Nanobody variants against a TIGR04076 family protein

Our target is a protein of the TIGR04076 family. The site we are looking at is a set of beta strands and the loops around them, offering exposed backbone, tyrosine rings and charges of both signs.

The target's sequence is: MAHYADTSVNSLEGDTFQLYDLRIEVVCPPGERIMCGAKEGDYFTLEGEMLYLPPGQGISIYSLGAVLPLLAAKQRMTSKNDWMSTDADVACPDPNCPSRLRIVRTGVRTFKHGDTTVVPLHPKGPAKE

The binder is a nanobody, which starts as: EVQLVESGGGLVQPGGSLRLSCAASGFDLDNYLISWVRQAPGKGLEWIGRIDFEGDLKYNPSLKSLVTISRDNSKNTLYLQMNSLRAEDTATYYCARGLVTAGPTRISRRYVPYWGQGTTVTVSS

Modelled complex:
Amino acid sequence: MAHYADTSVNSLEGDTFQLYDLRIEVVCPPGERIMCGAKEGDYFTLEGEMLYLPPGQGISIYSLGAVLPLLAAKQRMTSKNDWMSTDADVACPDPNCPSRLRIVRTGVRTFKHGDTTVVPLHPKGPAKE
Amino acid sequence: EVQLVESGGGLVQPGGSLRLSCAASGFDLDNYLISWVRQAPGKGLEWIGRIDFEGDLKYNPSLKSLVTISRDNSKNTLYLQMNSLRAEDTATYYCARGLVTAGPTRISRRYVPYWGQGTTVTVSS
């Protein structure tokens, strides 16, 4: 991992990558009751690498823990054949709660490598570890 | 800054057609999931449909035969074509970024991170 080379003003496009923005929303099967304190329709977003909550809305720490391992993976562009591209629902950790968190990709955001980390994209010399 | 501005509303006769516009600034429309929603007088918000960043469309099943969503990327503008309009389609129409709820579900303004001021359509004989 790492680099530094710039051969033109517009070569920054070769130094970029994209992440999906996400929306994570509480859903509940019809006729069921949410037992974990969340309300159907509660949500948060990832806009780039930042998580945003609506003003005044909480998120269950247990539900956050259940979904958190998937968020960075859901933001990465993988094969359309990857189950990460198809599966969206994460069950509530309480086995008695029928709620789910549904993860939806809502947009595509472009980043420049050099704006996100100081580690060079193309390392030079013996420090290429 | 992210902005969405709706236009094209007005008075139309039952059975008529109307095309609404949503001009976006501060971001590229074709990179985001954008929804159309509406609010009839005295009613809650109703989801109409959306187009995602891959161009895929989804519509409220009860409205699917009456509406068409399209996008002109050169103008950074989203459109809602409405046909065979009825008095019950009288509403203020909004475009929204970041709303993914489908169908006739309850929608609150606090659950929509970005949306416009709306354009009003009145269907009256």

Residues are numbered sequentially along each chain, without an antibody scheme. Every gain, loss and neutral effect here, like every structure, is a computed estimate rather than a measurement.

In the starting model, the binder's CDR1 and CDR2 loops meet the target strand around Thr106, while CDR3 reaches across target Arg23 and Tyr43. Each round alters the best design so far, which we call the baseline.

Round 1. We begin in CDR1 with p.Asp30Ser, and the change is expected to help. Neither side chain makes a lasting contact with the target, so the contacts don't tell us why. Removing a negative charge could affect the loop's shape or longer-range electrostatics. Ser30 enters the baseline.

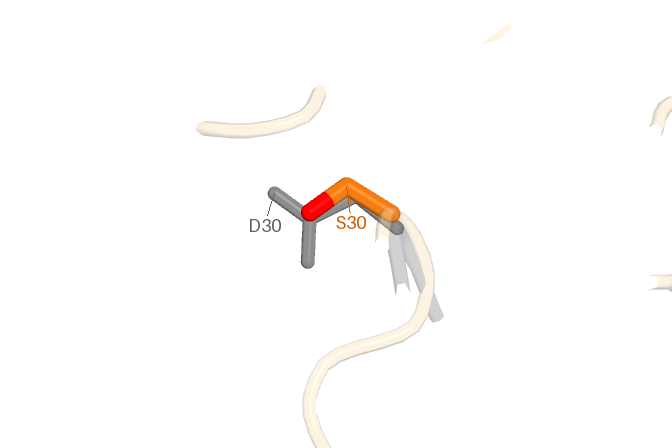
The binder's p.Asp30Ser change, with the old side chain gray and the new one orange; target residues, blue in close-ups, are too distant to appear here. The close-ups each come from a single predicted structure, whose polar contacts are dashed; the discussion ignores those that don't recur across predictions.

Round 2. In CDR3 we combine p.Thr101Asn, p.Arg106Lys and p.Arg110Phe, and the variant scores far below the baseline. Binder positions 101 and 106 have no stable partner before or after. Arg110, however, has a backbone hydrogen bond with target Tyr43, which phenylalanine only grazes. Binder Tyr111 takes up a bond to Tyr43 and meets target Pro54, but it and Gly98 lose their bonds to target Arg23, and binder Tyr32 loses its bond to target Asp21. Position 110 is a plausible culprit, though it isn't isolated.

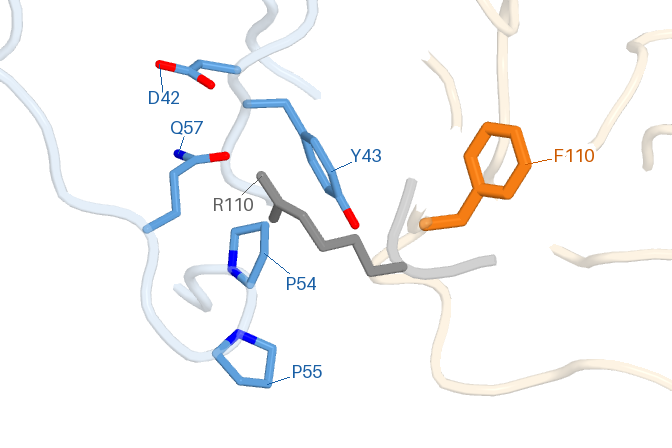
The p.Arg110Phe change beside target Asp42, Tyr43, Pro54, Pro55 and Gln57.

Round 3. Moving to CDR2, we try p.Phe53Ser, which the calculation strongly disfavors. The phenylalanine ring lies against target Tyr20 and the stretch from Arg105 to Val108. With serine, the binder can no longer be placed reliably. Presumably a small polar side chain cannot replace that broad nonpolar surface, and we keep Phe53.

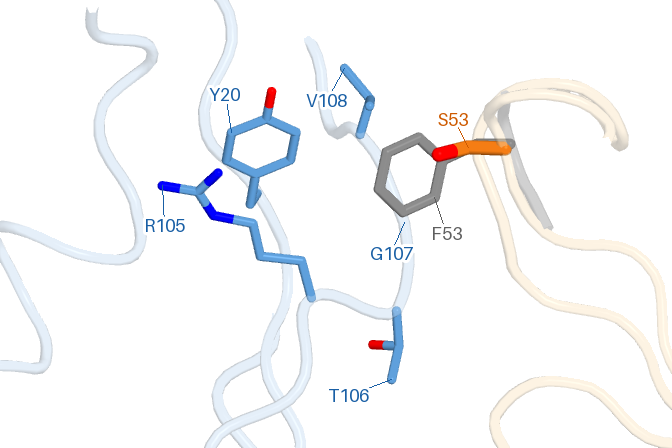
The p.Phe53Ser variant laid onto the baseline's pose, with target Tyr20 and Arg105 through Val108.

Round 4. Here p.Leu33Tyr in CDR1 joins p.Gly98Asp and p.Tyr111Asn in CDR3. The predicted effect is about neutral, so the baseline stands. Tyr33 keeps leucine's main-chain hydrogen bond and packing with target Thr106. Asp98 touches Thr106 too, but gives up the bond to target Arg23 and brings its charge near target Glu47, also negative. Asn111 holds its backbone bond to Arg23 while shedding the ring's contacts with target Gly41 and Tyr43. The changes may each be mild, or they may cancel.

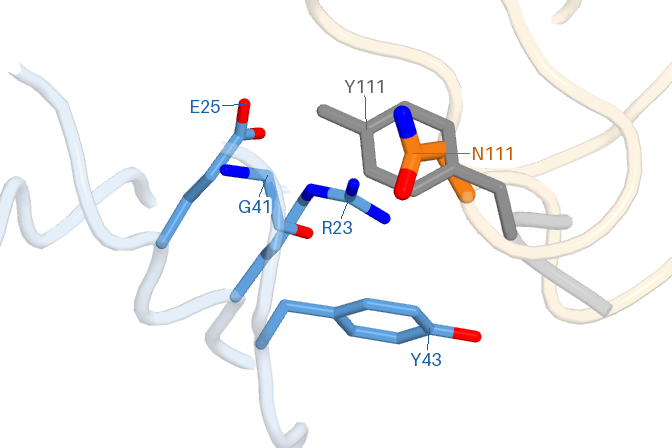
The p.Tyr111Asn change with target Arg23, Glu25, Gly41 and Tyr43.

Round 5. Next is p.Leu33Phe in CDR1, and it comes out behind in the prediction. The main-chain bond and packing with target Thr106 both survive, and binder Val100 even gains a contact with that threonine. The contacts therefore leave the loss unexplained. Leucine stays.

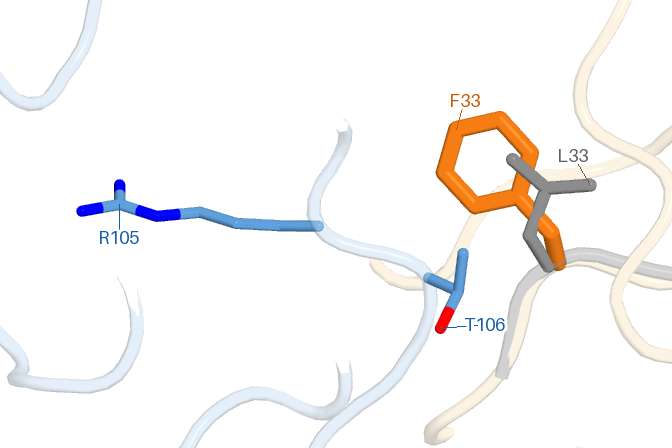
The p.Leu33Phe change next to target Arg105 and Thr106.

Round 6. One residue back, p.Tyr32Arg is expected to hurt. Tyrosine hydrogen-bonds to target Asp21 and rests against it and Gly107. Arginine forms a salt bridge with Asp21, but lacks that packing and sits near the target's positive Arg109. Binder Asn31 also loses its packing with target Val108, and binder Tyr114 lets go of target Glu47. The salt bridge apparently cannot pay for all this, so Tyr32 remains.

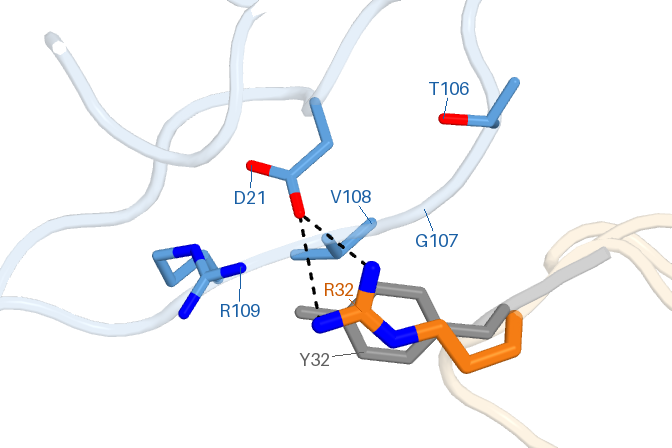
The p.Tyr32Arg change with target Asp21 and Thr106 through Arg109.

Round 7. Now take p.Val100Ala, p.Arg106Gln and p.Tyr111Ser, all in CDR3. Together they score above the baseline. Ala100 still meets target Val104, but no longer leans on target Arg23 as valine does. Ser111 keeps the backbone bond to Arg23 without the ring's packing, and binder position 106 still has no regular partner. Smaller side chains may let the loop settle more comfortably, although we cannot credit any single change. All three carry forward.

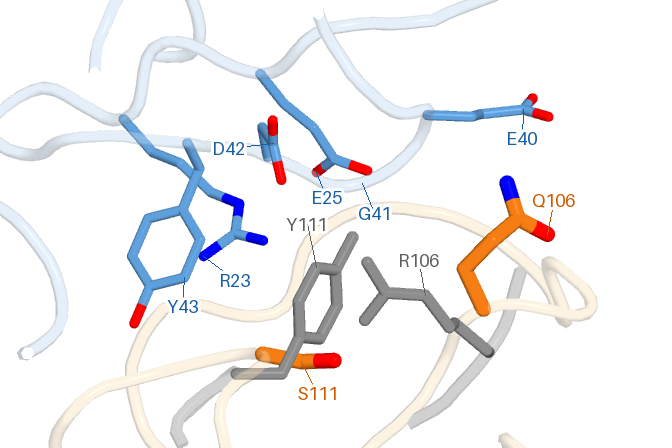
The p.Tyr111Ser and p.Arg106Gln changes with target Arg23, Glu25 and Glu40 through Tyr43.

Round 8. With p.Leu57Ile in CDR2, plus p.Thr101Ser and p.Gln106Arg in CDR3, the prediction is about level, and we keep the baseline. None of these residues consistently engages the target in either form. Since arginine returns at no evident cost, the previous gain may owe more to positions 100 and 111.

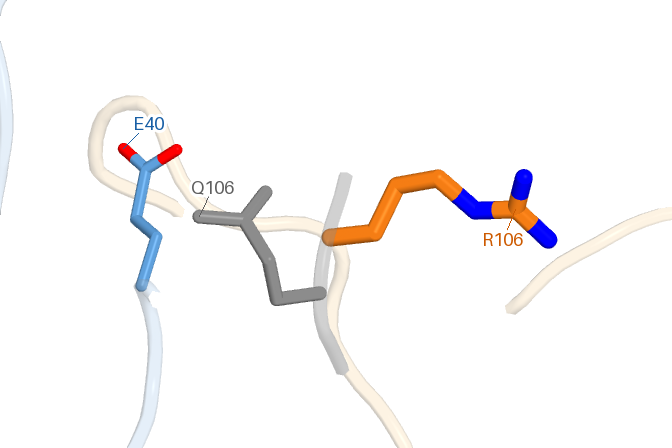
The p.Gln106Arg change near target Glu40.

Round 9. Further along CDR3, p.Val112Ala is favored by the calculation. Valine and alanine both merely brush target Arg23 and Tyr43, so no new contact accounts for it. Perhaps losing the branched side chain eases the loop's fit. Ala112 joins the baseline.

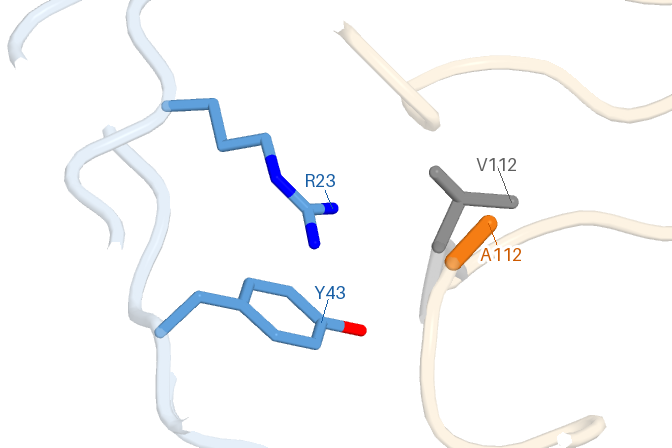
The p.Val112Ala change with target Arg23 and Tyr43.

Round 10. This round spans all three CDRs, with p.Tyr32Trp, p.Phe53Thr and p.Ala112Tyr. The predicted effect is strongly negative. Trp32 still lies against target Asp21 but makes no hydrogen bond, and Thr53 reaches only Thr106 and Gly107 of the target patch that phenylalanine covers. Tyr112 gains a bond to target Arg23, while binder Glu54 and Ser111 gain bonds to target Tyr20 and Tyr43. Against that, binder Gly98 and Arg110 lose their backbone bonds, and binder Arg97 loses a salt bridge with target Glu47. Round 3 makes the missing Phe53 a likely contributor. None of these changes is kept.

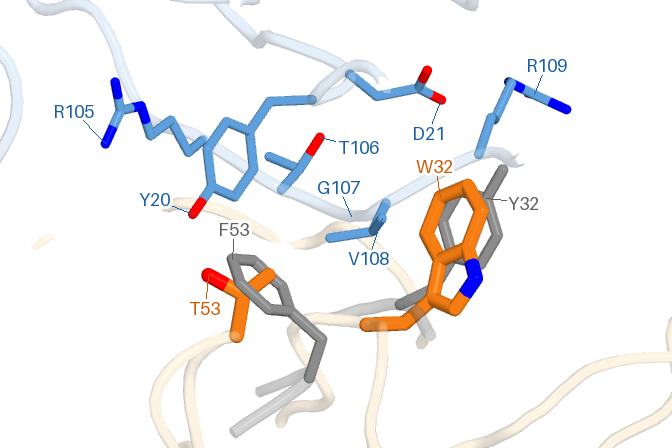
The p.Phe53Thr and p.Tyr32Trp changes with target Tyr20, Asp21 and Arg105 through Arg109.

Round 11. Back in CDR3, p.Ser111Asp comes out far behind in the prediction. The backbone bond to target Arg23 persists, and binder Arg110 even adds a salt bridge with target Asp42 and a hydrogen bond to target Gln57. These contacts don't explain the drop. A carboxylate might be costly to strip of water, or unwelcome near target Glu25. We keep serine.

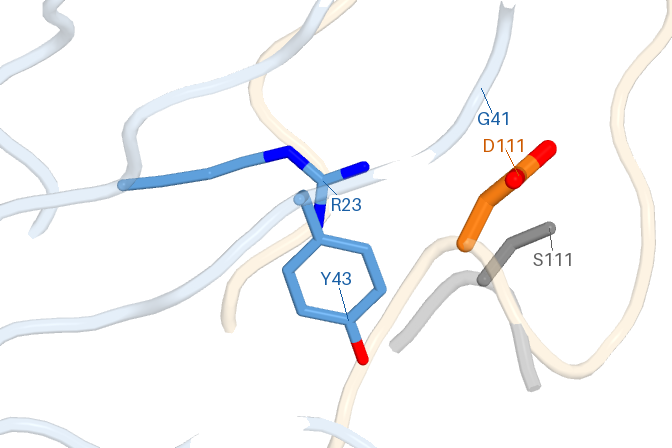
The p.Ser111Asp change beside target Arg23, Gly41 and Tyr43.

Round 12. Near the start of CDR3, p.Gly98Ala scores about the same as the baseline, so glycine stays. Alanine preserves the backbone bond to target Arg23, suggesting there is room for a methyl group. Notice that binder Tyr32 loses its hydrogen bond to target Asp21, so that bond alone may not be decisive.

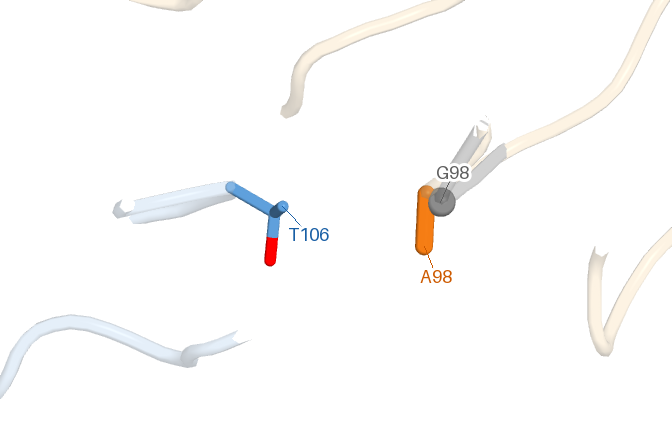
The p.Gly98Ala change near target Thr106.

Round 13. We pair p.Asn31Glu in CDR1 with p.Ala112Val and p.Pro113Ala in CDR3, and the set is expected to hurt considerably. Glu31 retains the main-chain bond to target Val108 but not the packing. Val112 only skims target Tyr43, and Ala113 loses proline's contact with that ring. Restoring valine undoes round 9, which probably explains part of the loss, but we cannot apportion the rest. The baseline holds.

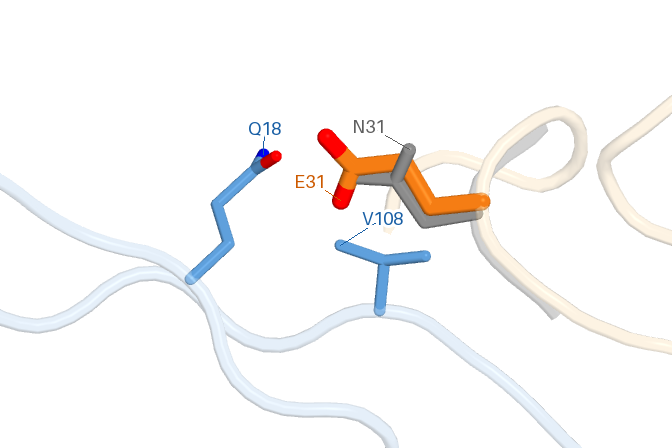
The p.Asn31Glu change with target Gln18 and Val108.

Round 14. For p.Asn31Arg in CDR1, the calculation shows no real preference, and Asn31 stays. Arginine keeps both the main-chain bond and the packing with target Val108. A bond between backbones needs no particular side-chain group, which may explain the tolerance.

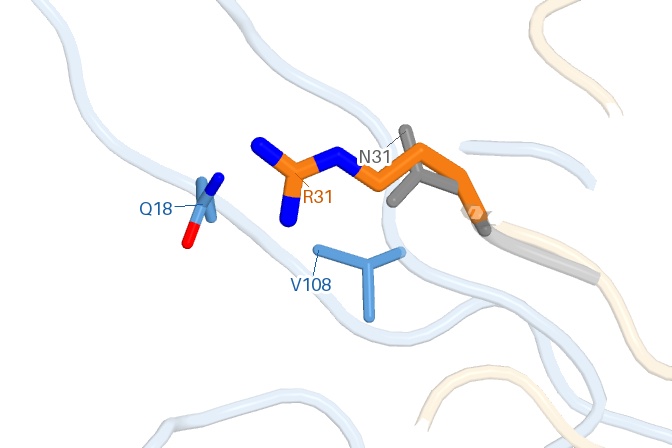
The p.Asn31Arg change with target Gln18 and Val108.

Round 15. In CDR3, p.Gly98Lys is heavily disfavored by the calculation and is not kept. Glycine bonds through its backbone to target Arg23, whereas the lysine variant yields no trustworthy arrangement to inspect. Since alanine is tolerated here, as is aspartate in combination, the trouble may be a long, positive side chain next to Arg23.

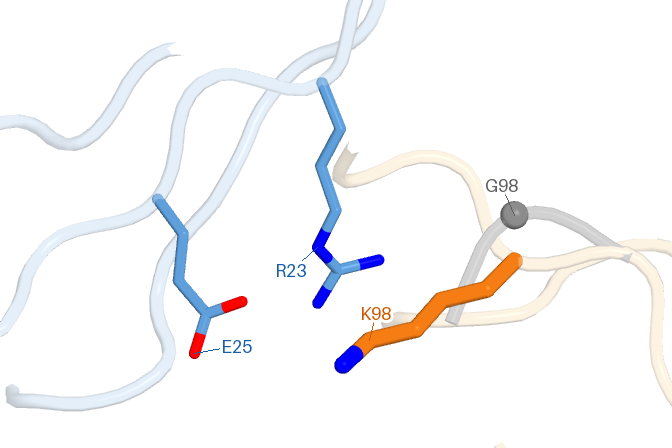
The p.Gly98Lys variant laid onto the baseline's pose, with target Arg23 and Glu25.

The best design overall is the one from round 9, carrying p.Asp30Ser, p.Val100Ala, p.Arg106Gln, p.Tyr111Ser and p.Val112Ala. It scores far above the start, and its interface is predicted with confidence.

Its sequence is: EVQLVESGGGLVQPGGSLRLSCAASGFDLSNYLISWVRQAPGKGLEWIGRIDFEGDLKYNPSLKSLVTISRDNSKNTLYLQMNSLRAEDTATYYCARGLATAGPTQISRRSAPYWGQGTTVTVSS

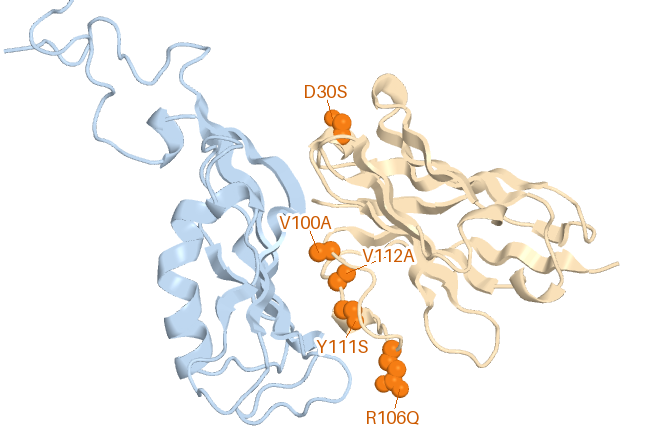
The whole final complex, with the target pale blue, the binder pale orange and the side chains that differ from the start as orange spheres.

So what does this target want from a binder? The predictions favor main-chain pairing of binder residues 31 and 33 with target Val108 and Thr106, supported by aromatic rings: Tyr32 against target Asp21 and, especially, Phe53 across target Tyr20 and the adjoining strand. Position 31 accepts asparagine or arginine, position 33 prefers leucine to phenylalanine, and position 30 prefers serine to aspartate.

In CDR3, the favored design makes backbone bonds from residues 98 and 111 to target Arg23, and from Arg110 to target Tyr43, where binder Pro113 also rests. Binder Arg97 and Tyr114 engage target Glu47, and CDR2's Glu54 pairs with target Lys80, though no round varies those three. Around these contacts, the predictions favor small, uncharged side chains: glycine or alanine at 98, alanine at 112 and, tested as part of a set, alanine at 100 with serine at 111.

They argue against small polar residues at 53, arginine at 32, lysine at 98 and aspartate at 111, and they suggest caution in replacing Arg110 or Pro113. On this surface of mixed charge, an extra salt bridge does not guarantee better predicted binding.